Q: A lone tryptophan sits on the face of a beta sheet in the target, small ribosomal subunit protein bS6 from the Microgenomates group. The binder is a nanobody.

The target sequence is: MIILQLQKMSYNLTLVLKSTLNTEDRKKISQKVKSNFDKAKITQSDWGQKALAYPIKREASGVFINMDIETEERLKSDFEKTLNSDSNILRHLLIRTN

The starting binder is: QVQLVESGGGLAKPGGSLRLSCVATGTDSIINTMGWYRQAPGKDRELVAEITSSGSTKYADSVKGRFTISRDDAKNAVYLQMSDLKSEDTAVYYCNILVIILTPRGLRSAHYWGQGTRVTVSS

Predicted starting complex, target first:
Amino acid sequence: MIILQLQKMSYNLTLVLKSTLNTEDRKKISQKVKSNFDKAKITQSDWGQKALAYPIKREASGVFINMDIETEERLKSDFEKTLNSDSNILRHLLIRTN
Amino acid sequence: QVQLVESGGGLAKPGGSLRLSCVATGTDSIINTMGWYRQAPGKDRELVAEITSSGSTKYADSVKGRFTISRDDAKNAVYLQMSDLKSEDTAVYYCNILVIILTPRGLRSAHYWGQGTRVTVSS
Repeated sequence: MIILQLQKMSYNLTLVLKSTLNTEDRKKISQKVKSNFDKAKITQSDWGQKALAYPIKREASGVFINMDIETEERLKSDFEKTLNSDSNILRHLLIRTN
Repeated sequence: QVQLVESGGGLAKPGGSLRLSCVATGTDSIINTMGWYRQAPGKDRELVAEITSSGSTKYADSVKGRFTISRDDAKNAVYLQMSDLKSEDTAVYYCNILVIILTPRGLRSAHYWGQGTRVTVSS
């Protein structure tokens, strides 16, 4: 067994969800996104519903959720593609913060 | 136009305290992270402290236990409480914010910097 020094990686993820989602569905989407990380500390900030200056996929408003993610794992190369495939996620922005 | 106004710098003696303030104006965009960087003469700018919208913090090892970052989202302000100041803390301190911007092409982020406030620690 090779003993490796694990390097923690930090990310910030902004999600814009459909505003027509109820609270329960918003939680399900958040948990599905978080499930892409096995060993991560994730802190969520709910930024609320905001009118969009530009419609996204015919939506005039969106629900903004922000996540601070500390993980020991590299993000899978298809993570953002997975986010793009969910029709309830209008937009995302992923930033490496370390 | 986004503007950052720092205040609270000045002269302190070793062991003293200062409180830096930075207020962001000119943006309705969401401020993701807020932070303080410093640059001593002849050295590279380094992160001192940052705080996210969720309240998570990071500190440079050299300031842990002595400096505390906080933010007030109602005022779009970030603060750095500096205690137990040392001569090596002498630098120009810069406020930085990361905003999330929705454009027609998607979400983007942008960093904005203040002009800096000088902190001098000398006996």

How do the two meet?

A: All structures and binding outcomes here come from computational prediction, and none from an assay. Numbering runs sequentially along each chain, with no antibody scheme. The tryptophan is target W47, contacted by binder I30, N32, S53 and I100. The binder's CDR2 also reaches target T43 and D68, while CDR3 lies across the sheet and the loop around target L52 and Y54. Each step makes one or more swaps in the current lead, the best design so far.

Q: The first step is T52→F/S109→P. In CDR2, T52 hydrogen-bonds to and rests against target D68; in CDR3, S109 grazes target L93 and I95. Explain what the pair does to binding.

A: It is predicted to enhance binding, and becomes the current lead. F52 lies against D68 without the hydrogen bond. P109 and binder I100 settle onto L93, while binder I30 leaves target F64. Better nonpolar contact may outweigh the lost bond, but neither swap can be credited alone.

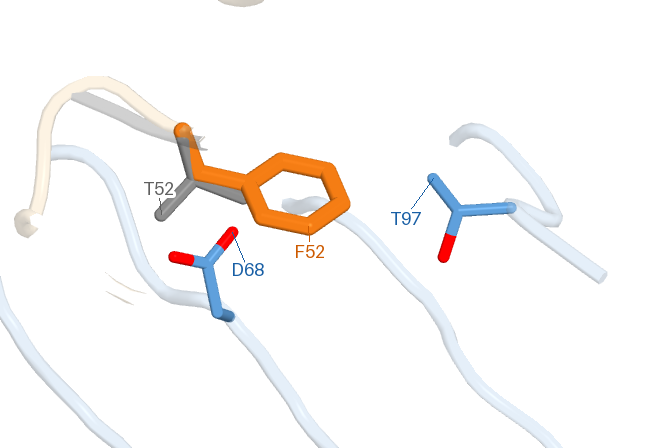
T52→F near target D68 and T97, with the old side chain gray, the new one orange and target residues blue. The close-ups each come from a single predicted structure, whose polar contacts are dashed; some don't hold up in repeat predictions, and the text doesn't count them.

Q: Binder S54 touches target T43 and hydrogen-bonds to D68, and binder G106 only brushes target R91. What does S54→Y/G106→M do to binding?

A: It greatly weakens predicted binding. The variant has no reliable docked position, so its contacts cannot be read. Both swaps add bulk, and either could be responsible.

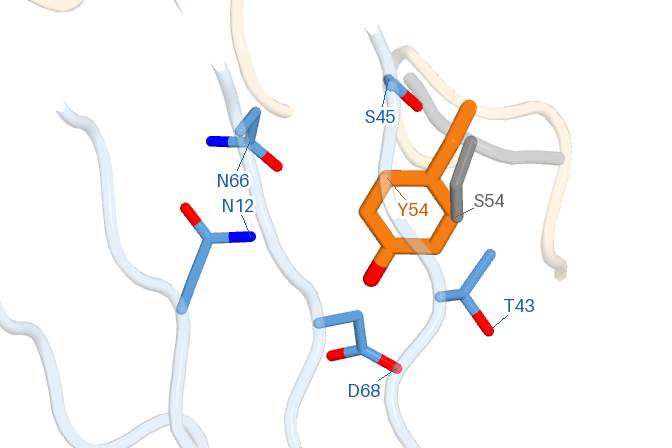
S54→Y with target T43, S45 and D68.

Q: N32, in CDR1, hydrogen-bonds to target N12 and leans on W47. What is the expected affinity change for N32→D?

A: None to speak of, so the lead stays. D32 keeps those contacts and adds a hydrogen bond to target N66. However, its negative charge sits near target D68, and binder K58 loses a bond to the backbone of target T97. Gains and costs may cancel.

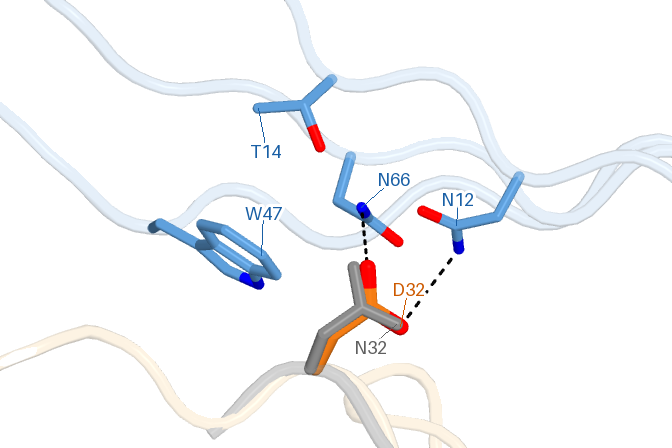
N32→D with target N12, W47 and N66.

Q: S53, in CDR2, hydrogen-bonds to target W47 and lies against it. Does S53→F bind more tightly than the current lead?

A: Yes, in the prediction it does, and the swap is carried forward. F53 gives up the hydrogen bond but covers both target S45 and W47. A broad ring beside the tryptophan probably buries more surface than serine can.

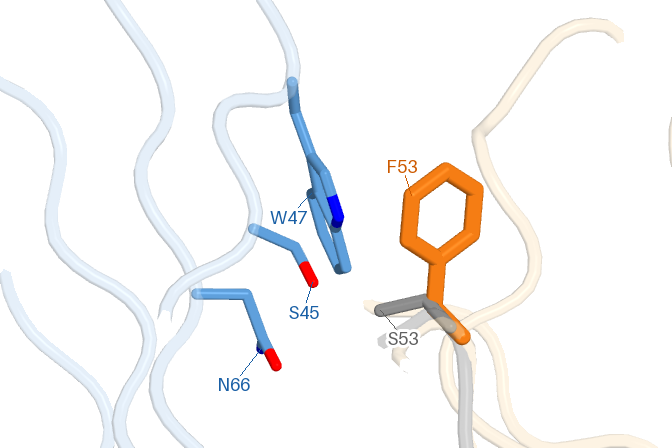
S53→F with target S45, W47 and N66.

Q: Binder I30 rests on target W47 and K50, and binder F53 on S45 and W47. Explain what I30→F/F53→N does to binding.

A: It impairs modelled binding. F30 keeps its contacts and reaches target F64, while N53 hydrogen-bonds to S45 and still meets W47. Binder N32 loses contact with W47. Removing the ring at 53 may be the cost, though the two swaps are not separated.

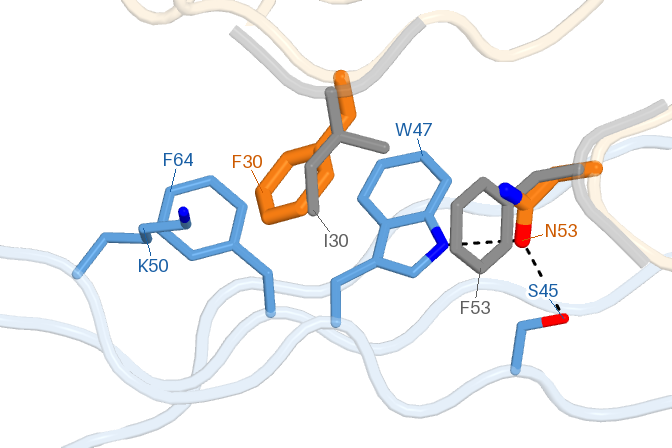
I30→F/F53→N with target S45, W47, K50 and F64.

Q: Binder P109 sits against target L93. What does P109→F do to binding?

A: It sharply weakens predicted binding, and no dependable arrangement of the complex emerges. The ring may be too large here, or CDR3 may miss proline's backbone restraint; there are no contacts to settle the matter.

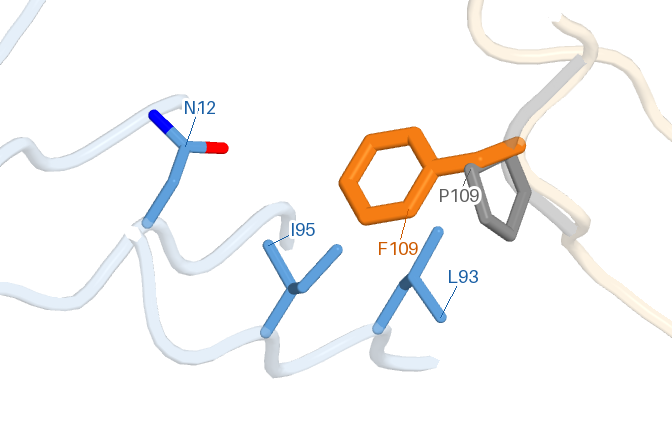
P109→F with target N12, L93 and I95.

Q: L102, in CDR3, nestles against target L52 and I56. What is the expected affinity change for L102→R?

A: A large decrease. R102 leaves those residues, touching target F64 and hydrogen-bonding to the backbone of target A51. Binder L107 also loses target H92. A positive side chain may be poorly suited to a region flanked by target K50 and R91.

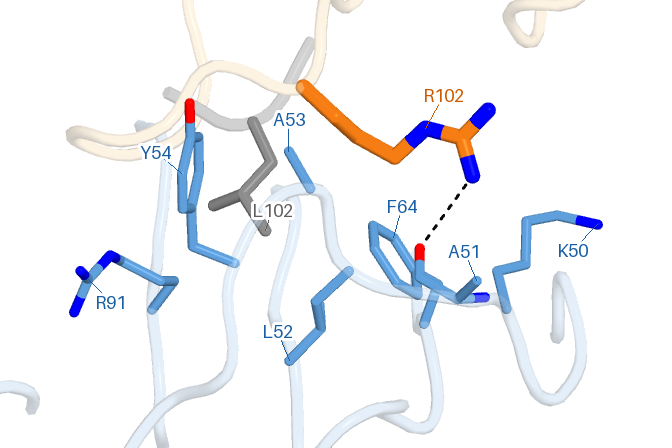
L102→R with target K50, A51, L52, F64 and R91.

Q: Starting again from that leucine on target L52 and I56, does L102→E bind more tightly than the current lead?

A: Yes, it is predicted to bind much more tightly, and it takes over as lead. E102 lies along target L52 and A53 and hydrogen-bonds to the A53 backbone, while binder L98 gains contact with target I95. Glutamate's carboxylate can accept a bond from a backbone NH, which leucine and arginine side chains cannot, and this probably anchors the loop.

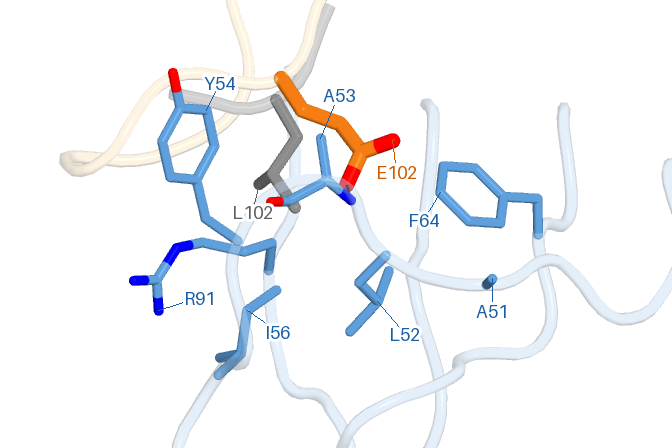
L102→E with target L52, A53 and I56.

Q: Binder F53 spans target S45 and W47. Explain what F53→M does to binding.

A: It impairs computed binding. M53 holds W47 but not S45. Binder I30 regains target F64, but binder N32 slips off W47 and L107 off target V16. A flexible chain seems to cover this surface less well than a flat ring.

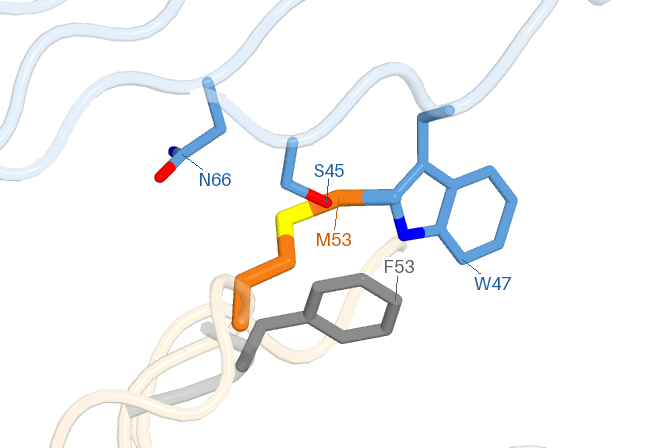
F53→M with target S45, W47 and N66.

Q: Binder E50, in CDR2, has only glancing contact with target T97. What does E50→Y do to binding?

A: It weakens binding in the model. Y50 hydrogen-bonds to the T97 backbone, but binder K58 loses its own bond there, and binder L107 leaves target V16. The tyrosine appears to replace an existing interaction while disturbing the fit.

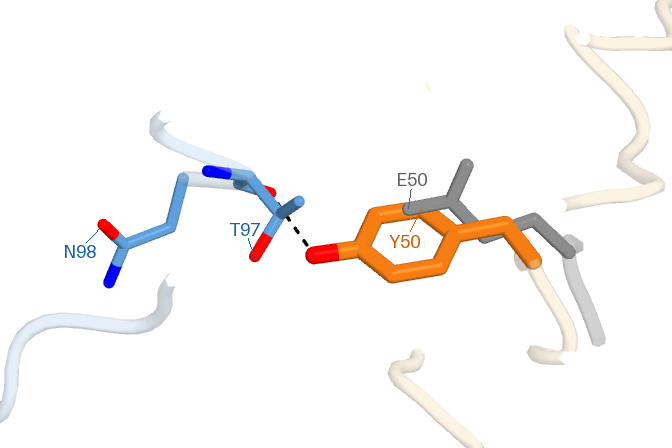
E50→Y with target T97 and N98.

Q: F53→S takes the binder's ring off target S45 and W47 and restores the starting residue. What is the expected affinity change?

A: A decrease. Serine again touches and hydrogen-bonds to W47, but S45 is uncovered and binder L98 loses target I95. The ring's coverage seems worth more than that bond, even with E102 present.

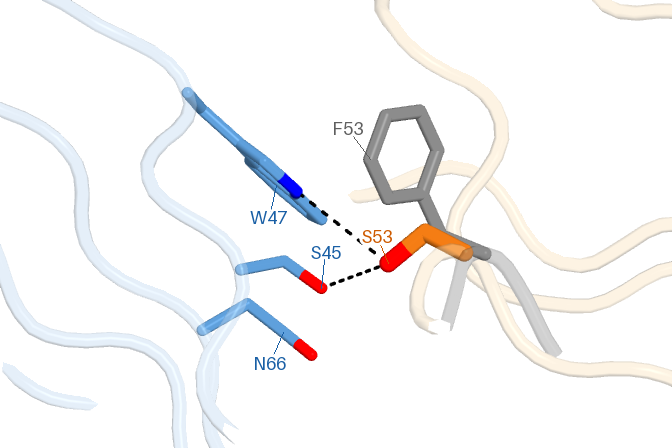
F53→S with target S45, W47 and N66.

Q: Does F53→V, replacing the same ring on target S45 and W47, bind more tightly than the current lead?

A: No; predicted binding is far weaker. V53 only skims target S45, W47 and N66. Binder S54 moves against target D68, but binder N32 and I100 both lose W47. Valine is probably too short to cover the site, and it lacks serine's compensating bond.

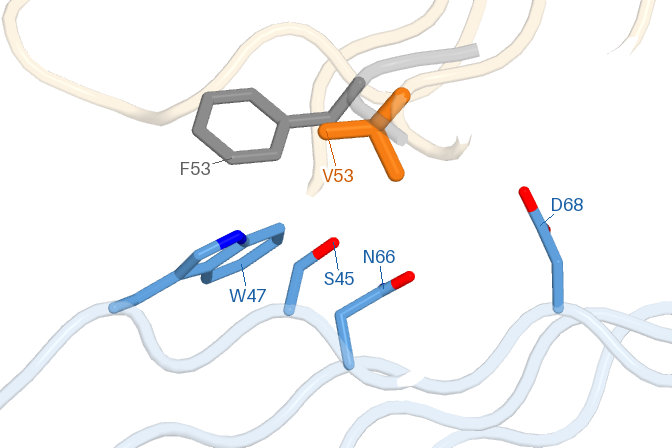
F53→V with target S45, W47, N66 and D68.

Q: I100, in CDR3, contacts target W47 and L93. Explain what I100→W does to binding.

A: It is predicted to impair binding severely. W100 keeps both contacts, adds target T14 and I95, and hydrogen-bonds to T14. Yet binder L98 loses I95, and binder L107 shifts from target V16 and R91 toward F64. The large ring seems to make its contacts by displacing its neighbours.

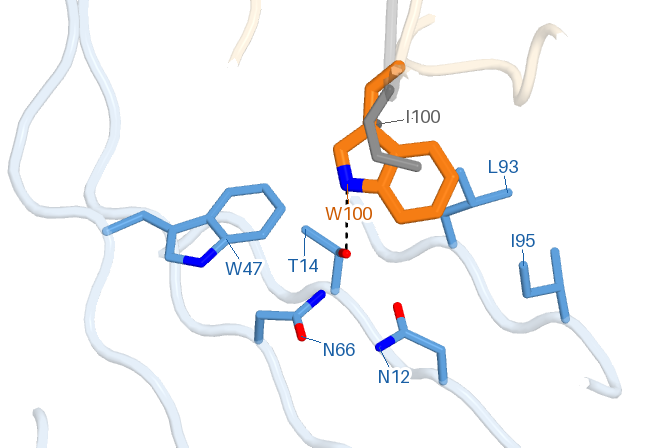
I100→W with target T14, W47, L93 and I95.

Q: In CDR3, G106 brushes target R91 and R108 brushes target L93. What does G106→S/R108→T do to binding?

A: Nothing notable; predicted binding holds steady, and the lead is unchanged. Both new residues remain marginal to the interface, which may explain the tolerance. The backbones of binder P104 and R105 gain hydrogen bonds to R91, without evident benefit.

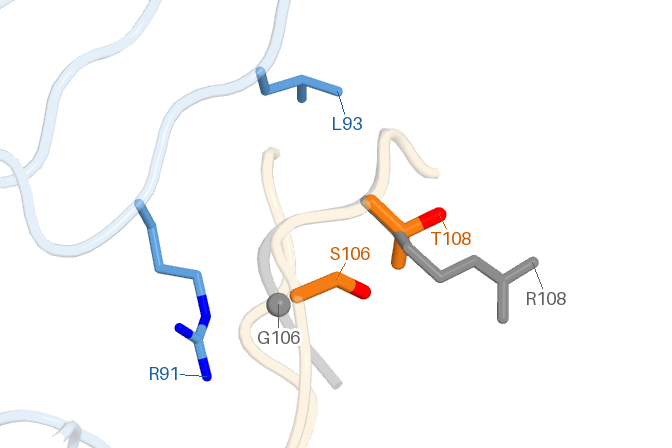
G106→S/R108→T with target R91 and L93.

Q: With binder G106 still just grazing target R91, what is the expected affinity change for G106→Y?

A: Essentially none, and the swap is not kept. Y106 hardly meets R91 either. The same backbone bonds to R91 appear, while binder L107 loses target T14 and V16. This position seems to have room for bulk, which casts suspicion on S54→Y in the earlier pair without proving it responsible.

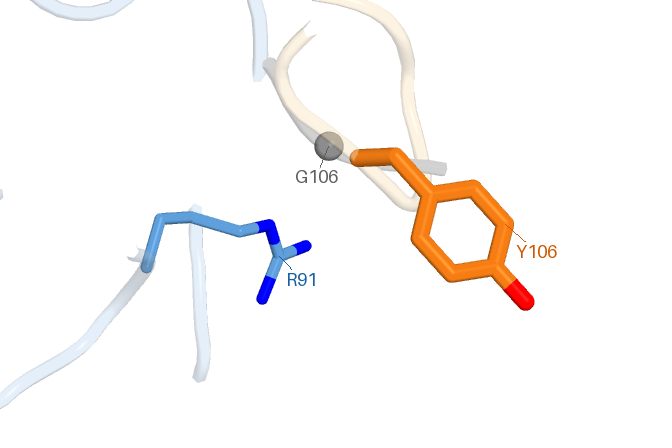
G106→Y beside target R91.

Q: Back at binder F53, over target S45 and W47, does F53→L bind more tightly than the current lead?

A: No; modelled binding is much weaker. L53 touches W47 and target N66 but misses S45. Binder N32 and I100 lose W47, and L107 loses target V16. Being nonpolar is evidently not enough: a branched chain may disturb the cluster around the tryptophan that a flat ring supports.

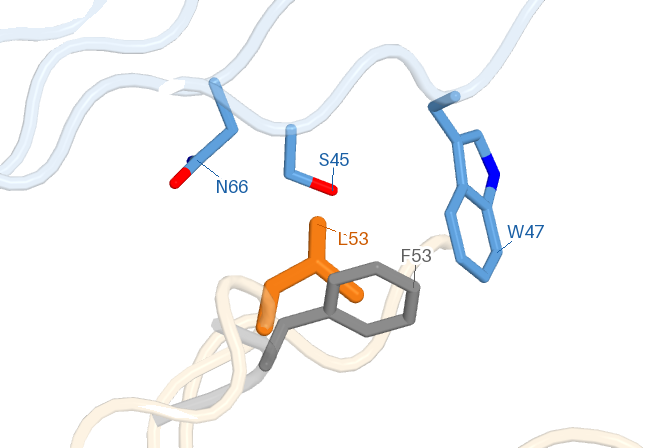
F53→L with target S45, W47 and N66.

Q: Binder E102 rests on target L52 and A53 and hydrogen-bonds to the A53 backbone. Explain what E102→A does to binding.

A: It greatly impairs predicted binding. A102 makes only faint contact with target Y54, and binder L98 loses target I95. Alanine offers neither leucine's nonpolar reach nor glutamate's hydrogen bond, which supports the idea that this side chain anchors CDR3.

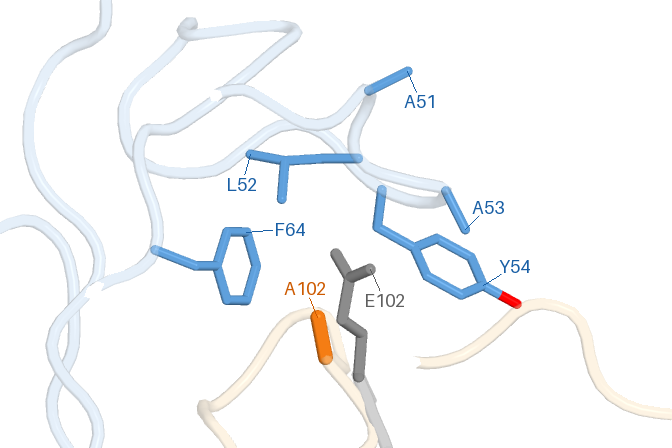
E102→A with target L52, A53 and Y54.

Q: Binder S54 sits against target T43 and hydrogen-bonds to D68. What does S54→L do to binding?

A: It weakens computed binding by a wide margin. L54 touches target S45 instead, and the D68 bond is gone. Binder K58 loses its bond to target T97, and binder L98 loses I95. A larger side chain with no hydroxyl seems to shift the binder's seating, consistent with the earlier variant containing tyrosine here.

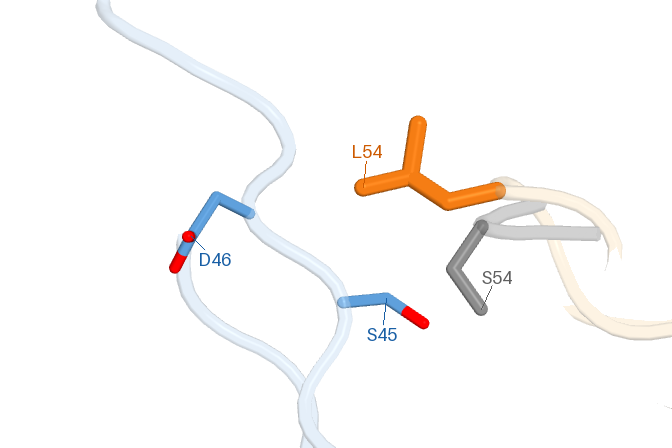
S54→L near target S45 and D46, with the old binder laid onto the new pose.

Q: S56, in CDR2, lightly touches target D68. What is the expected affinity change for S56→P?

A: A decrease. P56 has no stable contact with the target, and binder L98 loses target I95. The serine's slight contact does little to explain this; proline may distort the CDR2 backbone.

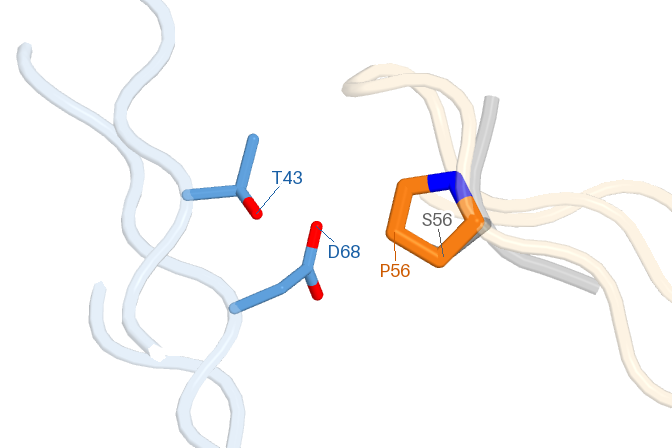
S56→P with target T43 and D68.

Q: Which design comes out best overall?

A: The one carrying T52→F/S53→F/L102→E/S109→P. It is predicted to bind far better than the starting design, with a confidently modelled interface.

Its sequence is: QVQLVESGGGLAKPGGSLRLSCVATGTDSIINTMGWYRQAPGKDRELVAEIFFSGSTKYADSVKGRFTISRDDAKNAVYLQMSDLKSEDTAVYYCNILVIIETPRGLRPAHYWGQGTRVTVSS

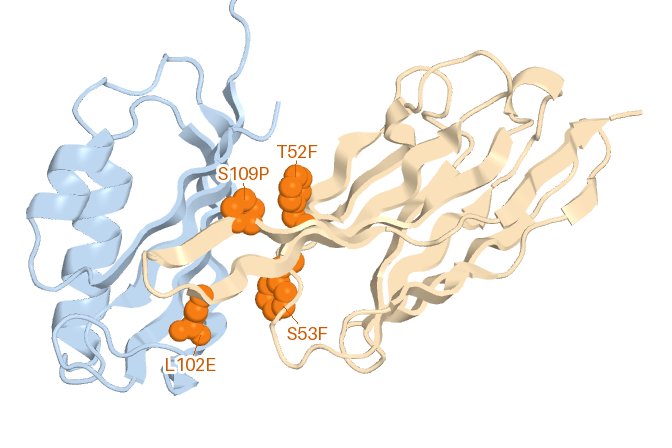
The whole final complex, with the target pale blue, the binder pale orange and the side chains that differ from the start as orange spheres.

Q: What does this target want from a binder?

A: The predictions favor close coverage of target W47. Phenylalanine at binder 53 suits it best among the residues tried, spanning S45 and W47 alongside binder I30, N32 and I100. At the target's L52–A53 loop, they favor glutamate at binder 102, which both lies against the loop and bonds to its backbone. Near target D68, they favor a small hydrogen-bonding residue, serine, at binder 54.

The sheet around target V16, L93 and I95 is covered by the binder's moderately sized nonpolar L98, I100, L107 and P109. Binder F52 meets target D68 and T97, though its benefit is seen only together with P109. Binder positions 106 and 108 tolerate the swaps tried, as does 32 with aspartate.

The predictions argue against smaller or nonaromatic replacements at binder 53, arginine or alanine at 102, leucine at 54, proline at 56, and large rings at 50, 100 or 109. Throughout, they favor side chains that fit without dislodging their neighbours, since a new hydrogen bond or contact often comes at the cost of existing ones.